Q: An arginine stands out at this site, just past a pair of prolines in a loop beside a helix. The target is a bacterial DUF488 domain-containing protein: MTVRIVRLGSPRTEDEGTRIGTVRRPPRGVPKAEFASGNWYDVWYPNLAPSLETMKLGQAAASPEQWRAFEKQYKSEMSTPETSRTIELLATLSRQSNFSVGCYCEDEAHCHRSILRHLLEQAGADVHP

The starting nanobody, numbered sequentially rather than by an antibody scheme, is: EVQLVESGGGLVQPGGSLRLSCAASGFTLKKYSMAWFRQAPGKEREFVAESYSDDSTEYGASVVGRFTMSRDDSKNTVYLQMNSLRAEDTAVYYCAAEGDDNGFGKMDYWGQGTLVTVSS

Co-folded model of the target and the binder:
């Protein structure tokens, strides 16, 4: 059993399980009835998304130093009791069931889901490669 | 070639108003998220405002209630109306564009910036 880190909107794998959208907003231009059938997500969970200002810091990052500033701020937001306990919960569940978490960005390396992957790994999650 | 050209910057007194424009060429504004960022000397680039393709807008906490962003798709131009200006609004203001309205990756295009100076 494993958690996958996915791009929302991408095709599903056969045993992916529930797709959790860790994004601040639903996909624009998509009717709610099509969120699951369009492979966006099954469950919306914005509490693991970066805040608006943190997200914009990442979007404007042009250097490794600026990206590191985004990473630090997102990790800080994921250190609250609510967020850190949710990450621990997901990490535990990942060893006993299949599910995925994701965000919209094409490139994982420049998206908060790359950091969420590491936070889940640090919490003992079984993370699919 | 894609270009974003900002204009309208200048010197203004505290409490004053200024309107910035960003003219886009090389793509259709209608399909893009358009944003304003600013950078003061010695500081990191700060989010100011974003207008999405569905006409919704978001503002940075430091400017909400004072700045209004708008877009004119027929002129391929976005605007930033800045009211109640303060010394801390002094910065180079940048226009930026992203073609994936749902994506939260890096902005695809940036303008060269226009300087706004707020001083007494």
């Amino acid at each position: 059993m494993t958690v996958r880190i996915v791009r929302l909107g991408s095709p599903r794998t056969e045993d992916e399980g529930t797709r959790i959208g860790t994004v601040r907003r639903p996909p624009r231009g998509v009717p709610k009835a099509e969120f699951a059938s369009g492979n966006w997500y099954d469950v919306w969970y914005p509490n693991l998304a970066p805040s608006l200002e943190t997200m914009k810091l990442g979007q404007a990052a042009a250097s490794p130093e600026q990206w590191r500033a985004f990473e630090k701020q997102y990790k800080s937001e994921m250190s609250t009791p609510e967020t850190s306990r949710t990450i621990e919960l997901l990490a535990t569940l990942s060893r006993q069931s299949n599910f995925s978490v994701g965000c919209y960005c094409e490139d994982e390396a420049h998206c908060h889901r790359s950091i969420l992957r590491h936070l889940l790994e640090q919490a003992g999650a079984d993370v699919h490669p | 070639e894609v270009q974003l050209v900002e204009s309208g910057g200048g010197l203004v007194q505290p409490g004053g108003s200024l309107r910035l424009s960003c003219a886009a060429s090389g793509f259709t504004l209608k399909k893009y998220s358009m944003a304003w960022f600013r950078q003061a000397p010695g500081k990191e680039r700060e989010f100011v405002a974003e207008s999405y393709s569905d006409d919704s807008t978001e503002y940075g906490a430091s400017v909400v209630g004072r700045f209004t962003m708008s877009r004119d798709d027929s002129k391929n131009t976005v605007y930033l109306q800045m009211n109640s200006l303060r010394a801390e609004d002094t910065a180079v203001y940048y226009c930026a564009a992203e073609g994936d309205d749902n994506g939260f990756g890096k902005m695809d295009y940036w303008g060269q910036g226009t300087l706004v100076t707020v001083s007494s």

What kind of evidence is there?

A: Every structure and binding change here is computed, with nothing measured at the bench. Each design is compared with the parent, the best one so far.

Q: In CDR3, the backbone of Gly105 hydrogen-bonds to target Gln59. Would G105S likely compromise the binder's hold?

A: Unlikely; the predicted hold tightens. Serine keeps that bond, so the contacts don't explain the gain, though it may steady the loop. This becomes the parent.

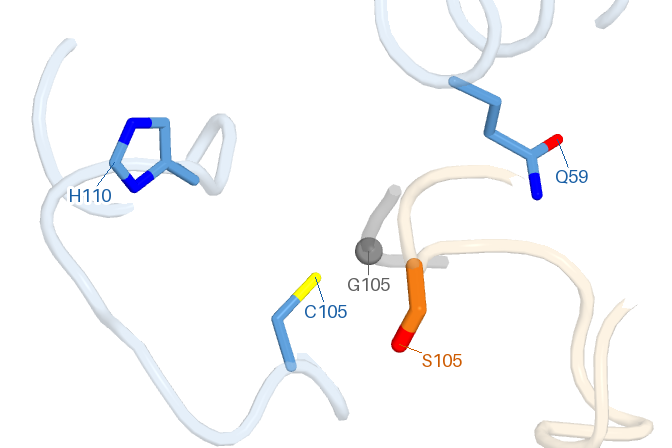
G105S near target Gln59, Cys105 and His110, with the old side chain gray, the new one orange and target residues blue. Throughout, dashed lines are the polar contacts of just the one model drawn; only those that persist from model to model count as bonds in the text.

Q: Ser56 in CDR2 grazes target Arg25 and Arg28. Should I expect S56V to boost binding?

A: No, expect a steep decline. Valine only brushes Arg25, and binder Asp54 and Asp101 lose their salt bridge and packing, respectively, with Arg28. A branched, nonpolar group may unsettle this charged corner. The parent stays.

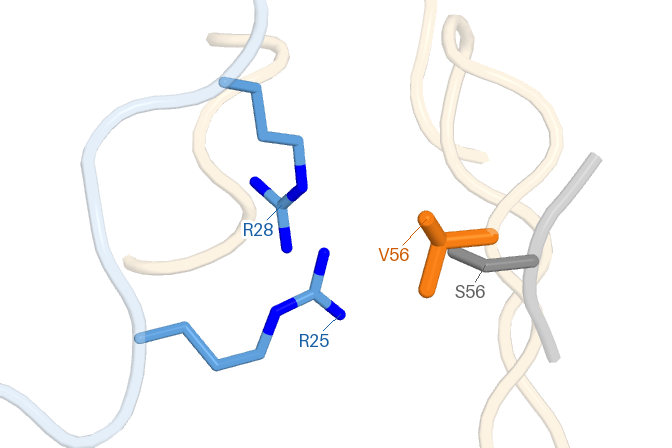
S56V with target Arg25 and Arg28.

Q: In CDR3, Gly103's backbone hydrogen-bonds to target Gln59, and Lys106 to the backbone of target Ala61. Describe the binding consequence of G103A+K106D.

A: Decline, and a large predicted one. No reliable pose emerges, and the parent stands. Lost flexibility or reversed charge could be responsible.

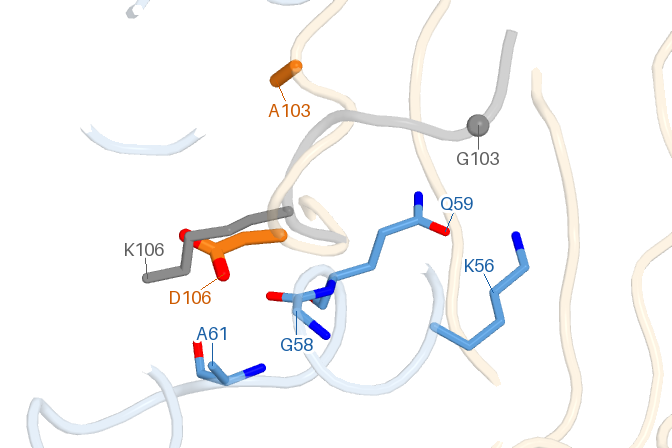
G103A+K106D laid onto the parent's pose, with target Lys56, Gly58, Gln59 and Ala61.

Q: Glu58 in CDR2 forms salt bridges with target Arg24 and Arg25 and rests against Leu52. Tell me whether E58W gains or loses affinity.

A: It loses much of its predicted affinity and is dropped. Its placement is uncertain, probably because a bulky, neutral ring cannot balance the arginines' charge.

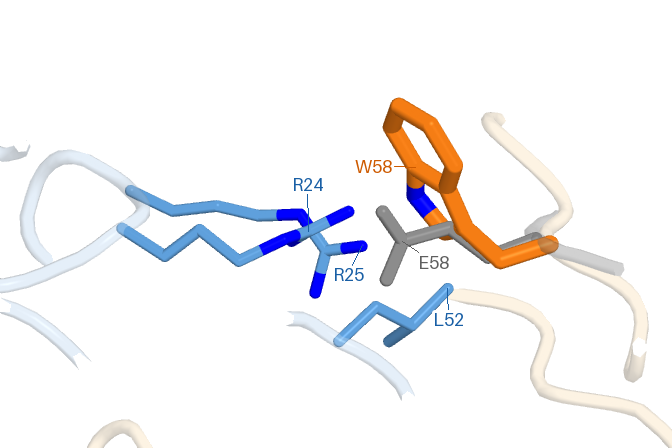
E58W with target Arg24, Arg25 and Leu52.

Q: In CDR3, Phe104 lies against target Met55, Tyr104 and Cys105, while Met107 shares a backbone hydrogen bond with Gln59. Is it correct that F104G+M107I outperforms the parent?

A: Correct; it does in the predictions, and becomes the parent. Gly104 only skims the target, while Ile107 keeps the bond and adds packing on Gln59. Binder Ser56 gains a hydrogen bond to Arg28, and Gly103 loses its bond to Gln59. Reduced crowding or the new packing might help, but neither mutation can be credited alone.

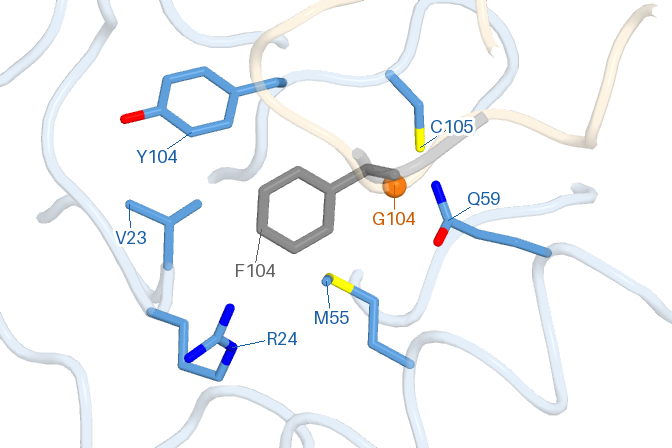
F104G with target Met55, Gln59, Tyr104 and Cys105.

Q: Glu98 in CDR3 now makes a salt bridge with target Lys56 and a hydrogen bond to Gln59. Would E98S likely weaken the hold?

A: Unlikely; the modelled hold tightens, making this the parent. Serine has no lasting target contact, and binder Ser56 lets go of Arg28, so contacts don't explain it. Perhaps the acid was costly to bury, with binder Glu50 already pairing with Lys56.

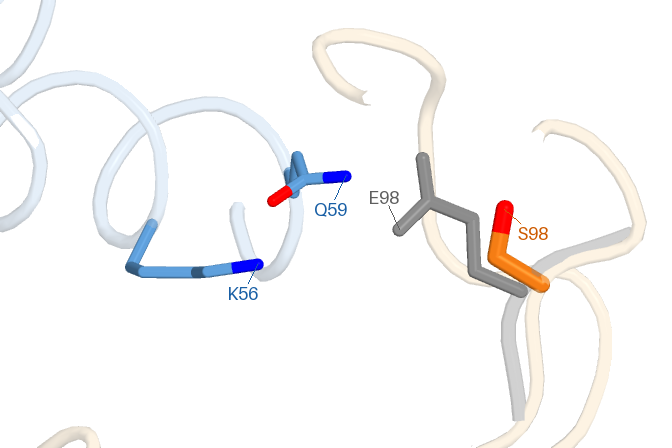
E98S with target Lys56 and Gln59.

Q: Asn102 in CDR3 sits against target Pro27 and Tyr104 and hydrogen-bonds to Arg28's backbone. Should I expect a boost from N102I?

A: No, expect a decline. Isoleucine keeps the packing and reaches target Trp40, but apparently that cannot repay the lost hydrogen bond. Asparagine stays.

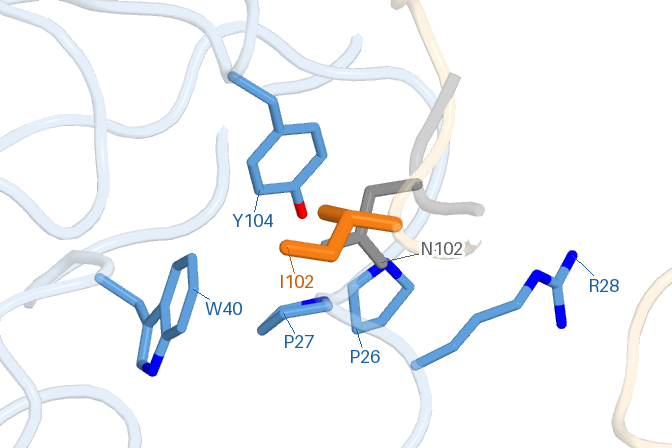
N102I with target Pro27, Arg28, Trp40 and Tyr104.

Q: Asp54 in CDR2 forms a salt bridge with target Arg28. What does D54Q do to binding?

A: Decline, predicted to be severe. Glutamine finds no steady partner, and the pose shifts. Binder Glu50 picks up target Arg25 and Tyr52 bonds to Pro26's backbone, but CDR3 loses backbone bonds to Arg28 and Gln59. Aspartate's charge seems to anchor the pose, and it is kept.

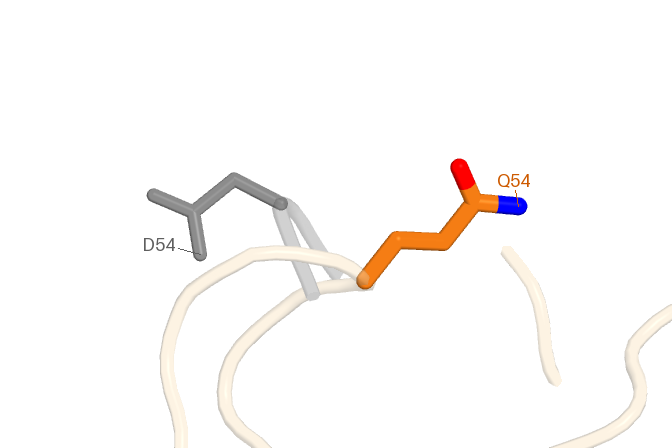
D54Q with the parent laid onto the new pose, and no target residue close enough to draw.

Q: Binder Gly103 now lightly touches target Met55, Gln59, Tyr104 and Cys105. Does G103I gain or lose affinity?

A: It loses heavily in the prediction. Isoleucine presses on target Arg25 and Met55, while binder Asp101 and Ile107 lose their backbone bonds to Arg28 and Gln59. The loop may need glycine's flexibility. The parent stays.

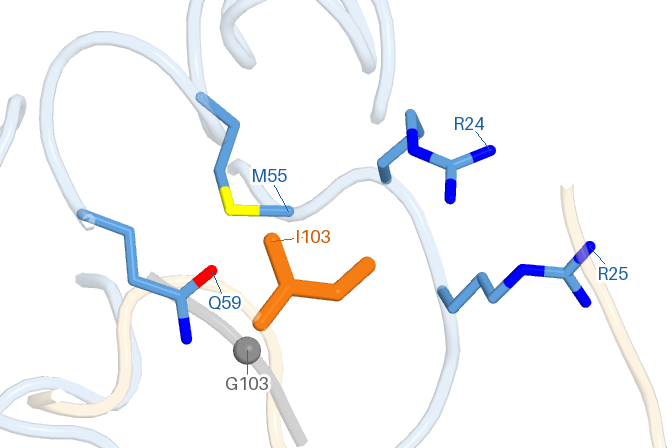
G103I with target Arg24, Arg25, Met55 and Gln59.

Q: Glu50 in CDR2 has that salt bridge with target Lys56. Is it correct that E50K binds better than the parent?

A: Incorrect; it is predicted to bind far worse and is set aside. No trustworthy pose forms, plausibly because lysine facing lysine turns attraction into repulsion.

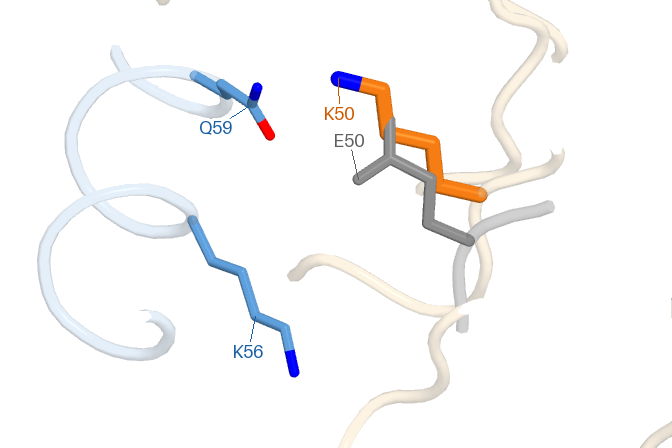
E50K with target Lys56 and Gln59.

Q: Binder Asp101 hydrogen-bonds through its backbone to target Arg28, and Gly103 still skims the surface around Met55. Would D101T+G103Y likely compromise the hold?

A: Yes, the computed hold weakens, so the parent stands. Threonine keeps the bond. Tyrosine lies against target Arg25, Arg28, Met55 and Tyr104 and hydrogen-bonds to Arg28. Losing either glycine or an acid near the arginines may outweigh those additions.

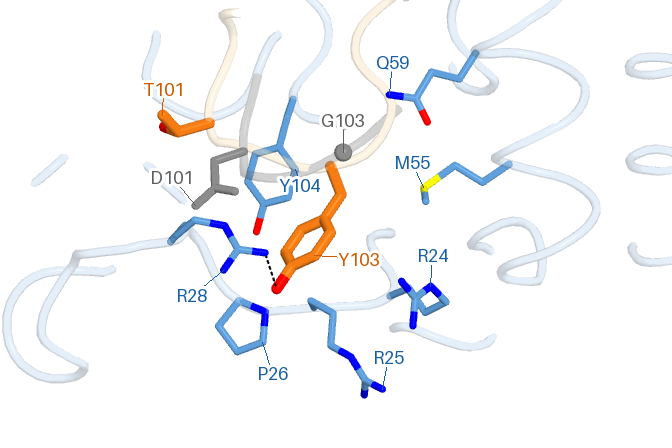
D101T+G103Y with target Arg25, Arg28, Met55 and Tyr104.

Q: Tyr52 in CDR2 leans on target Arg28. Should I expect Y52L to improve binding?

A: No, expect a decline. Leucine contacts both Arg25 and Arg28, but tyrosine's ring probably suits arginine's flat, charged end better. Tyrosine stays.

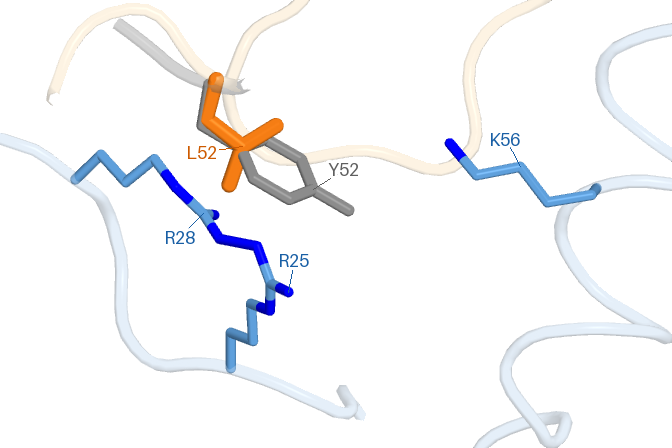
Y52L with target Arg25, Arg28 and Lys56.

Q: Binder Gly104 brushes target Met55, Gln59, Cys105 and His110. Give me the binding consequence of G104D.

A: None, with predicted binding about level. Aspartate nestles against target Tyr104 and Cys105 and hydrogen-bonds to Tyr104's backbone, while binder Gly103 regains its bond to Gln59. The cost of shedding water may cancel these gains. The parent is retained.

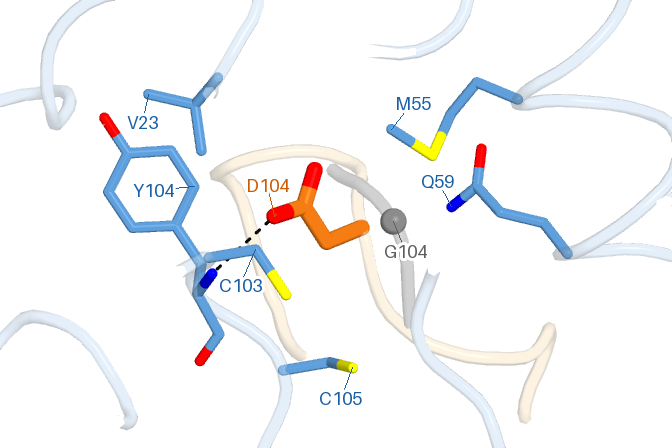
G104D with target Met55, Gln59, Tyr104 and Cys105.

Q: Asp100 in CDR3 just reaches target Cys105. Tell me whether D100W gains or loses affinity.

A: It loses predicted affinity sharply and is dropped. Tryptophan settles against target Tyr104, but binder Asn102 loses its bond to Arg28's backbone, suggesting that the ring displaces the loop.

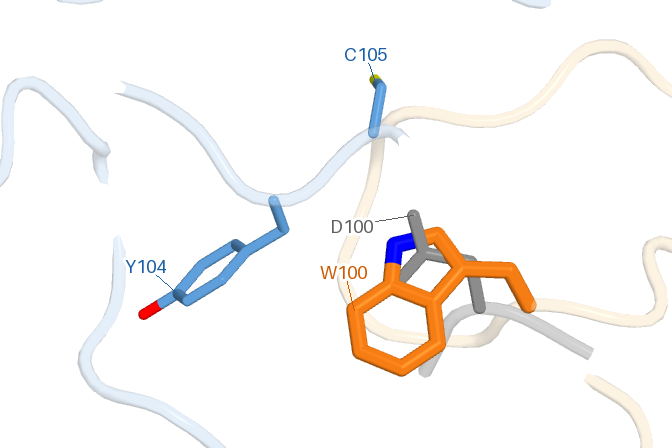
D100W with target Tyr104 and Cys105.

Q: Binder Tyr52 rests on target Arg28, and Ile107 both packs against Gln59 and bonds to its backbone. Is it correct that Y52W+I107H outperforms the parent?

A: Incorrect; it falls far short in the predictions, with no dependable pose. Either new ring might fit poorly, and their effects cannot be separated. The parent stays.

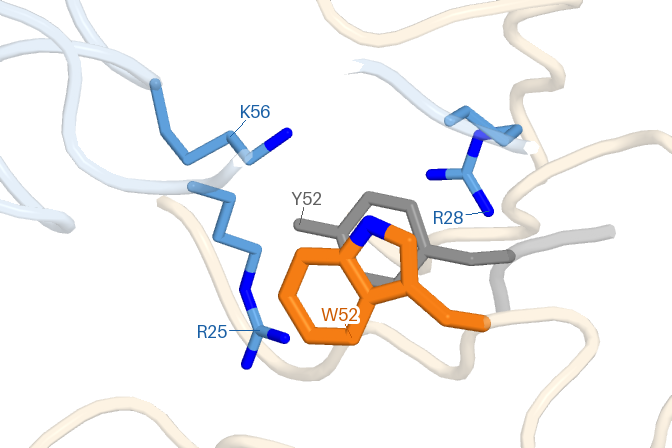
Y52W with target Arg25, Arg28 and Lys56.

Q: Which design is best overall?

A: E98S+F104G+G105S+M107I, with a confidently modelled interface and far better predicted binding than the start: EVQLVESGGGLVQPGGSLRLSCAASGFTLKKYSMAWFRQAPGKEREFVAESYSDDSTEYGASVVGRFTMSRDDSKNTVYLQMNSLRAEDTAVYYCAASGDDNGGSKIDYWGQGTLVTVSS

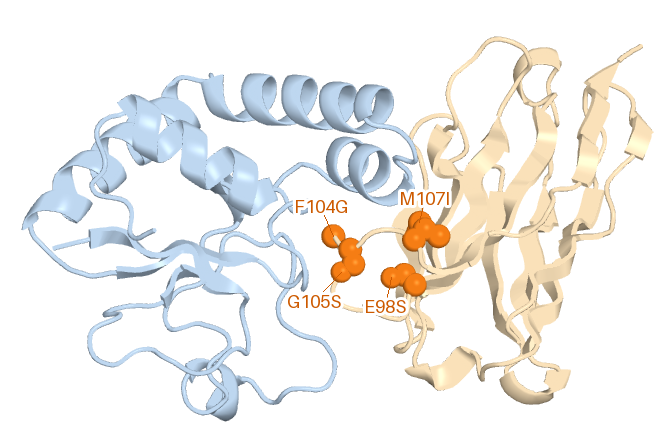
The final complex, with the target pale blue, the binder pale orange and the mutated side chains as orange spheres.

Q: What does this target want from a binder?

A: The predictions favor CDR2 acids facing its positive charges: Glu50 for target Lys56, Asp54 for Arg28, and Glu58 for Arg24 and Arg25, with Tyr52's ring against Arg28. Framework aromatics Phe37, Phe47 and Trp110, never varied here, cover the target helix at Leu52, Lys56 and Ala60.

In CDR3, they favor preserved hydrogen bonds, from Asp101 and Asn102 to target Arg28 and from Ser105 and Ile107 to Gln59. Small side chains suit the loop, with serine at 98, glycine at 103, and glycine or aspartate at 104.

They disfavor neutralizing or reversing the CDR2 acids, valine at binder position 56, bulk at 100 or 103, and trading a hydrogen bond for extra nonpolar contact.